The target is a VOC family protein from Fulvivirga.

Target sequence: MKKLLIIPILLIAGMLNAQTFDFELDHTAVVVTDLDKSVAFYKDVLQLKEIKAPGDKEKIRWFTLGNFDQLHLIKADEMPDIKTRSVHFSLNTQKFDAFVASLESKGVIYTDWPGENFKQSKRPDGVRQVYIQDPDGNWIELNDAKYPSK

Starting binder sequence: NIIEILEEIIEELNKILDIIRKEYRKSLGENLEKPKKYVKIVRAISKVKDDVKELLKKEKANQ

Co-folded model of the target and the binder:
Amino acid sequence: MKKLLIIPILLIAGMLNAQTFDFELDHTAVVVTDLDKSVAFYKDVLQLKEIKAPGDKEKIRWFTLGNFDQLHLIKADEMPDIKTRSVHFSLNTQKFDAFVASLESKGVIYTDWPGENFKQSKRPDGVRQVYIQDPDGNWIELNDAKYPSK
Amino acid sequence: NIIEILEEIIEELNKILDIIRKEYRKSLGENLEKPKKYVKIVRAISKVKDDVKELLKKEKANQ
Repeated sequence: MKKLLIIPILLIAGMLNAQTFDFELDHTAVVVTDLDKSVAFYKDVLQLKEIKAPGDKEKIRWFTLGNFDQLHLIKADEMPDIKTRSVHFSLNTQKFDAFVASLESKGVIYTDWPGENFKQSKRPDGVRQVYIQDPDGNWIELNDAKYPSK
Repeated sequence: NIIEILEEIIEELNKILDIIRKEYRKSLGENLEKPKKYVKIVRAISKVKDDVKELLKKEKANQ
């Protein structure tokens, strides 16, 4: 009597490598209407370091956010109608109290998450946060979140 | 009634703050002194709004 040998298909399928794409953050961008005013704001209020952008500097200006991450300012003639605080980017600092004090001295309005002027909010995980707007009303969250290096 | 009046005052103060914040934002990135004048106005109005909100809270608690 001949026995049929069946090779299990699951063994062959287990040899295939799963495809991953390994995305990392590269940059975020905001739309601005006056590049010179906006560059001054991000330099003076957030102390961001401008870096060389490719192309026409009358249309695009770049900042480093550290660790090769970038903020891009992109010029447009007009802004969208609605600036909701739910649409924002965020930066953290371990010098949060000093930063908030600097907002006071530089004449910058900040709010808590509900939008009340000159107040802070705290996330359920204990992270303190404030929100500011740039000249075009783009929202930015500044917080004291701390993560392991790398 | 007083609760409705207080709620209406808060709504109008928010509208005034929105107008002032638009002008404040236009002054950003020019120099540091121009925004500070708008900030003083926003602080004063926000203080009044906070006081009115506290009055409203007390009136609701007395119901």

All structures and binding outcomes described here are computed rather than measured.

## Trial 1: L32R and V42A

Both replacements are in the binder's second helix. L32 grazes the target's K106, while V42 rests against its I109, N117 and F118. The pair ranks about the same as the starting design, which remains the baseline. R32 forms a salt bridge with target D44 and leans on K106, but A42 reaches only F118, so a gain and a loss may be cancelling.

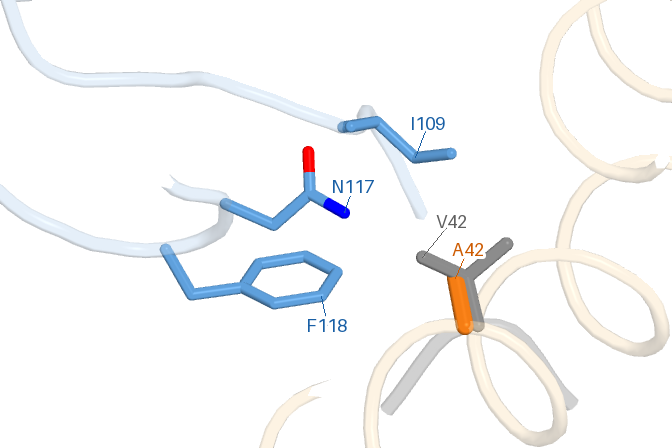
V42A, with the old side chain in gray, the new one in orange and target I109, N117 and F118 in blue. Only one of the repeated predictions is pictured each time, with dashes for its possible hydrogen bonds; the text follows the consensus of the predictions, so the two can differ.

## Trial 2: R25E and R43L

The binder's R25, in the first helix, hydrogen-bonds to target Q133 and lies against Q133, P135 and G137. Its R43, in the second, forms a salt bridge with target E104 and touches F118. The variant is predicted to bind worse. E25 merely touches Q133, and L43 keeps F118 but cannot pair with E104. Binder S46 also loses its hydrogen bond to target N117. Either replacement could be responsible.

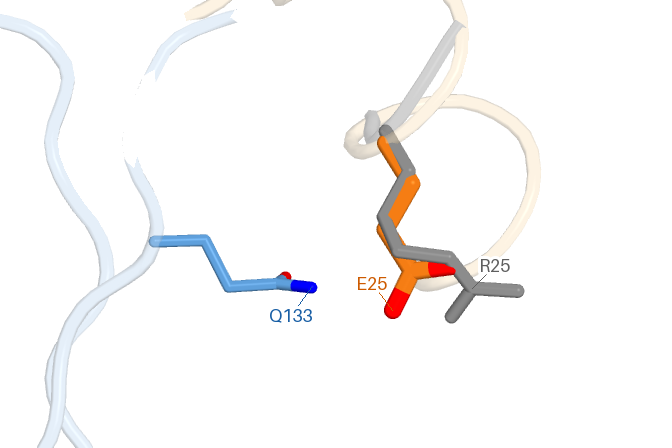
R25E beside target Q133, with the old binder laid onto the new pose.

## Trial 3: R25H

Now the binder's R25 alone is replaced, at its site against target Q133, P135 and G137. Histidine is predicted to bind far more weakly. It preserves the hydrogen bond to Q133 but loses P135 and G137, suggesting that arginine's reach or charge matters more than that bond.

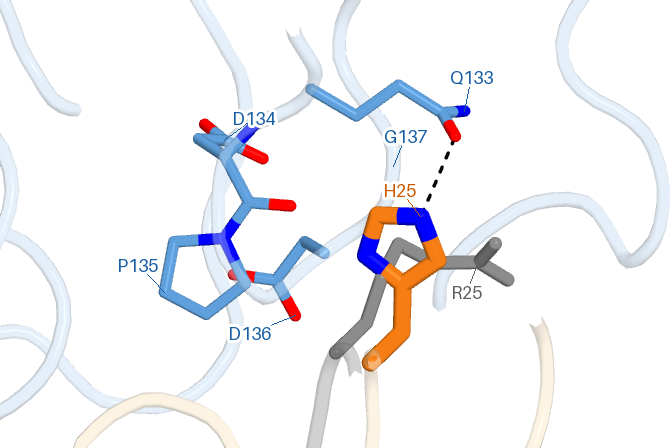
R25H with target residues Q133 through G137.

## Trial 4: V42Y

Tyrosine replaces the binder's V42, which sits among target I109, N117 and F118. This ranks far worse, and no reliable bound arrangement emerges. The likely reason is that an aromatic ring needs more room than this site offers.

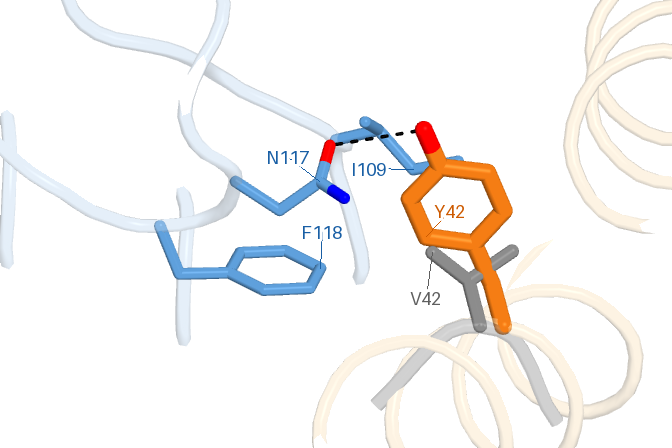
V42Y with target I109, N117 and F118.

## Trial 5: K36S and V42W

In the binder's second helix, K36 hydrogen-bonds to the backbone of target S105 and touches K106. It becomes serine, while V42, beside target I109 and F118, becomes tryptophan. Together they are predicted to be very harmful, and the binder's placement becomes uncertain. Crowding at position 42 would fit the tyrosine result, though serine's share is unknown.

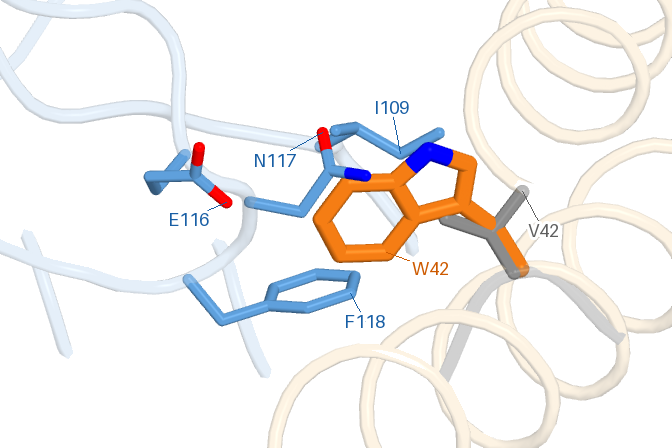
V42W laid onto the earlier design's pose, with target I109, E116, N117 and F118.

## Trial 6: K26A

The binder's K26, in the first helix, hydrogen-bonds through its backbone to target K37. Alanine is predicted to be harmless, and the baseline stays. The bond survives, as expected for an interaction that does not use the binder's side chain.

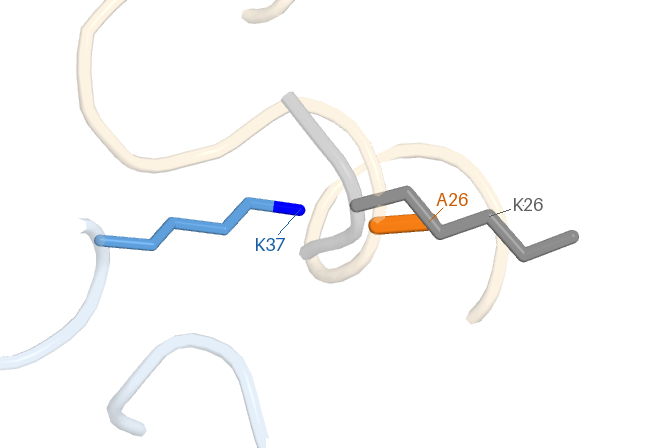
K26A beside target K37.

## Trial 7: V42A

This time the binder's V42, against target I109, N117 and F118, shrinks with no accompanying replacement. The ranking hardly moves, so valine stays. A42 retains only F118, while binder P35 picks up target G107. The site appears to tolerate a smaller side chain much more readily than a larger one.

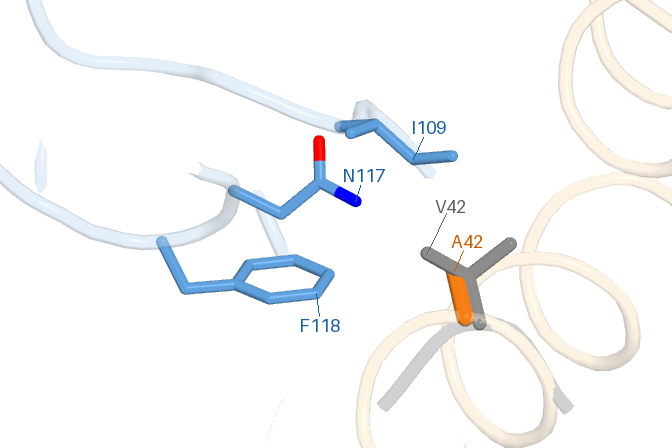
V42A with target I109, N117 and F118.

## Trial 8: E54K

This replacement reverses the charge of the binder's E54, a second-helix residue with no lasting target contact. The variant is predicted to bind about as well as the baseline and is not kept. Lysine finds no steady partner either, probably explaining why the charge matters little.

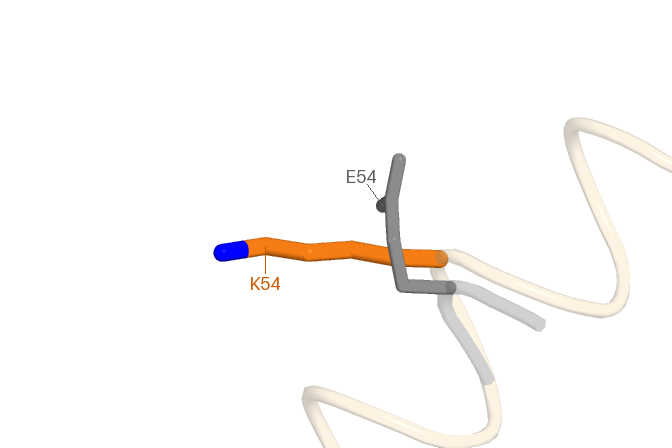
E54K, with no target residue close enough to draw.

## Trial 9: K53R

Next door, the binder's K53 forms a salt bridge with target E116. Arginine ranks about the same, leaving the baseline unchanged. It keeps the bridge but also sits near the target's positive K119, so it seems to offer no net advantage.

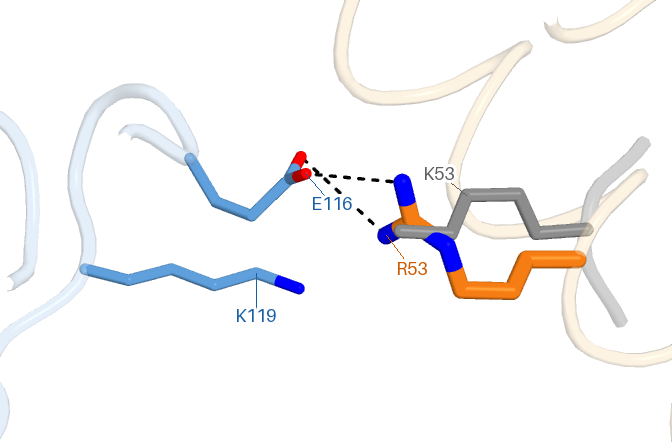
K53R with target E116 and K119.

## Trial 10: R43I

The binder's R43 pairs with target E104 and lies against F118. With isoleucine there, the design is predicted to bind more weakly. I43 still touches F118, but the salt bridge disappears, and binder V42 loses contact with F118. As with leucine in trial 2, a hydrophobic side chain appears to do only part of arginine's job.

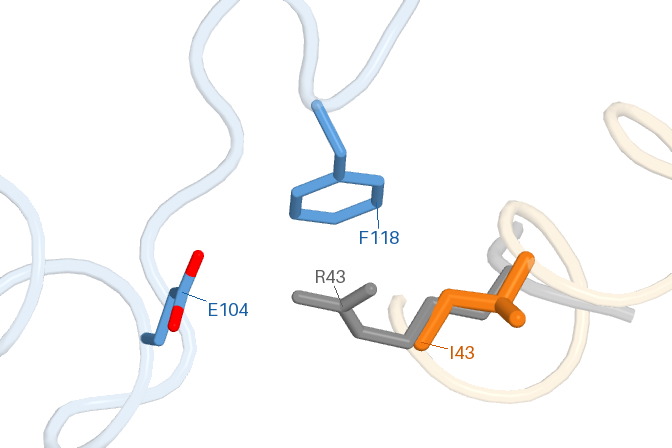
R43I with target E104 and F118.

## Trial 11: L32R

The binder's L32, which only brushes target K106, becomes arginine on its own. This design is predicted to bind more tightly and becomes the baseline. R32 forms a salt bridge with target D44 and rests against K106, a combination that plausibly suits a long side chain with a positive tip.

Elsewhere, binder P35 gains target G107, binder V39 trades target I109 for E104, and binder R25 loses its hydrogen bond to target Q133. In hindsight, V42A seems to mask this benefit in trial 1, despite being harmless alone.

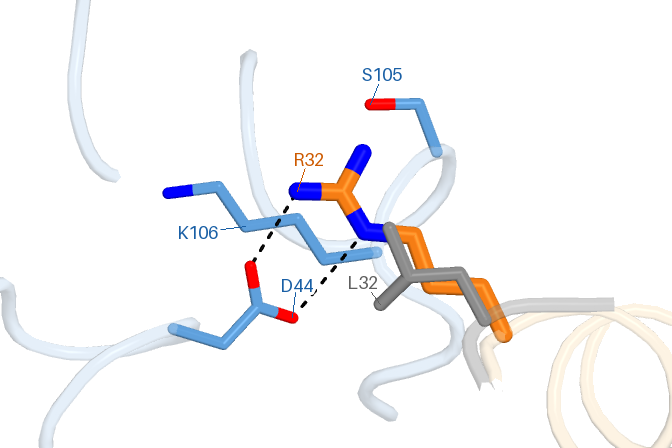
L32R with target D44, S105 and K106.

## Trial 12: R21A and R25T

In the new baseline's first helix, R21 hydrogen-bonds to target N117 and Q133, and R25 lies against Q133. Replacing both ranks far worse. A21 has no steady contact, and T25 touches target P135 instead of Q133. The shorter side chains probably cannot span the gap to those polar partners, though their separate effects are unknown.

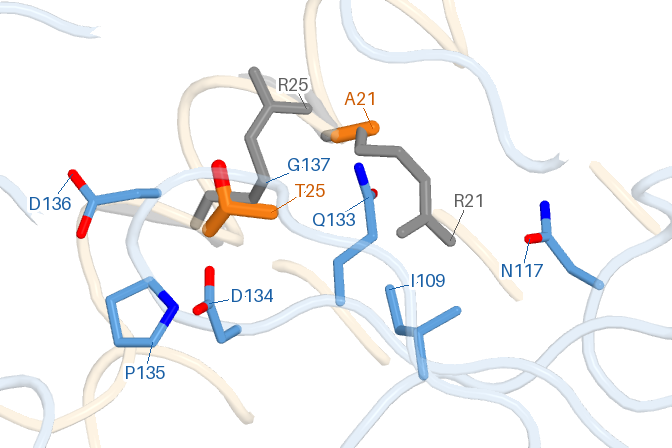
R21A and R25T with target I109, N117 and Q133 through G137.

## Trial 13: K53R

The binder's K53, still paired with target E116, becomes arginine again, now with R32 present. Here the replacement is predicted to be harmful. The bridge persists, and binder E30 even gains one with target K37, so the contacts do not explain the drop. A replacement that is neutral in one design need not be neutral in another.

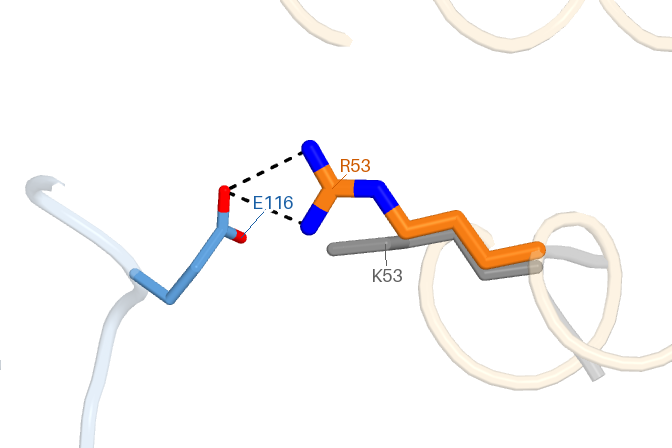
K53R beside target E116.

## Trial 14: Y38R

Y38, in the binder's second helix, makes only glancing contact with target I109. Arginine is predicted to bind worse. R38 has no steady partner, binder P35 and V39 lose target G107 and E104 respectively, and the charge of binder R32 comes close to the target's positive K106. Tyrosine may help indirectly by keeping this helix well positioned.

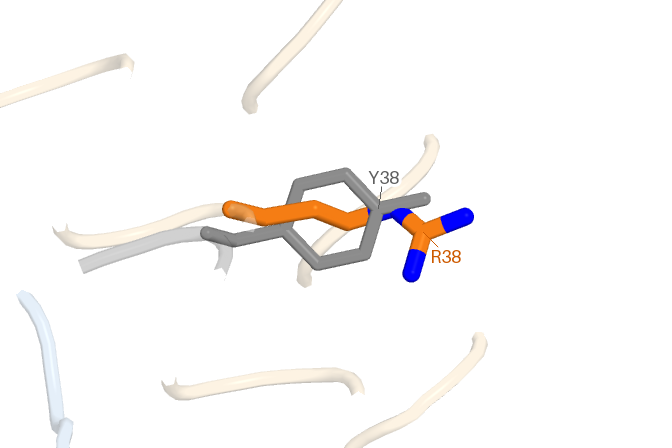
Y38R, with no target residue near enough to show.

## Trial 15: Y24N

The binder's Y24, in the first helix, covers target V108 and I109 and hydrogen-bonds to the I109 backbone. Asparagine leaves predicted binding essentially unchanged and is not carried forward. N24 still touches I109 and bonds to the backbone of target G107, while binder R25 regains its bond to target Q133. These contacts may compensate for the missing ring.

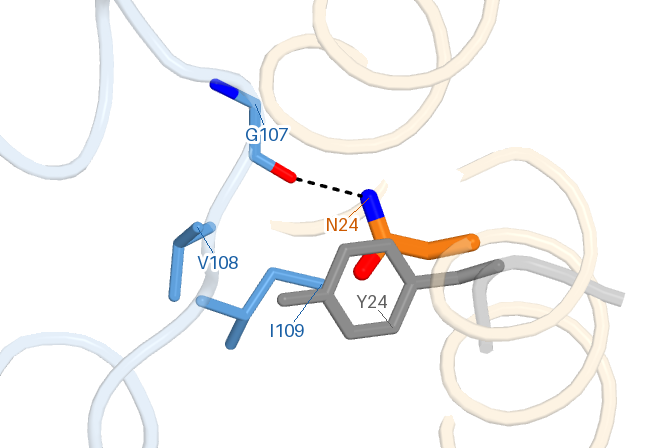
Y24N with target G107, V108 and I109.

## Trial 16: G29W

G29, in the loop between the binder's helices, skims target K37, A40 and F41. Tryptophan ranks far worse. Its ring lies against target F41, D44 and V45, but binder R32 no longer rests on target K106. The bulk may disturb R32, or the loop may need glycine's backbone flexibility.

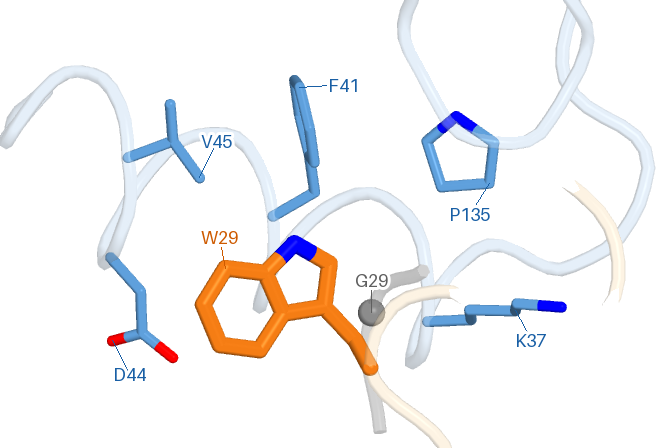
G29W with target K37, F41, D44, V45 and P135.

## Trial 17: P35A and K36V

Early in the binder's second helix, P35 touches target G107 and K36 touches target S105. The double replacement is predicted to bind better and becomes the baseline. A35 and V36 keep the same partners, while binder E30 gains a salt bridge with target K37. That bridge also appears in variants that rank worse, so it is an incomplete explanation. Alanine may suit the helix better than proline, and removing lysine may ease repulsion near target K106, but neither replacement is tested alone.

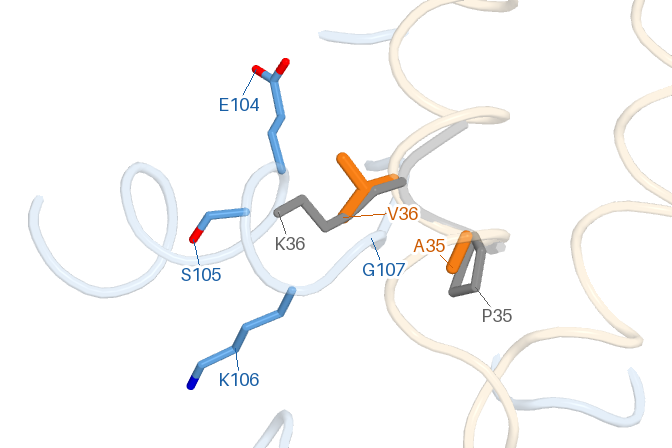
P35A and K36V with target E104, S105, K106 and G107.

## What the predictions favor

The best design carries L32R, P35A and K36V, and ranks far better than the start, with a confidently predicted interface.

Final binder sequence: NIIEILEEIIEELNKILDIIRKEYRKSLGENREKAVKYVKIVRAISKVKDDVKELLKKEKANQ

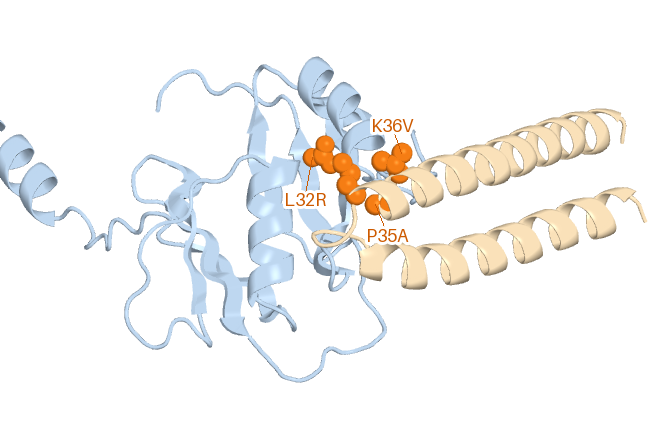
The final complex, with the target pale blue, the binder pale orange and side chains that differ from the start as orange spheres.

The predictions favor long, positive binder side chains around a compact hydrophobic center. Arginine suits position 32 opposite target D44, position 43 opposite target E104, and position 25 along target Q133, P135 and G137. Binder R21 adds hydrogen bonds to target N117 and Q133, while binder K49 and K53 pair with target E116.

At the center, binder V39 and V42 cover the target's G107 to I109 stretch and F118, with alanine and valine favored together at binder positions 35 and 36. Position 24 accepts tyrosine or asparagine, each bonding to the target's backbone.

On the binder, the predictions argue against large aromatic rings at 42, tryptophan at loop position 29, shorter side chains at 25, a purely hydrophobic residue at 43, and arginine at 38 or, once R32 is present, at 53.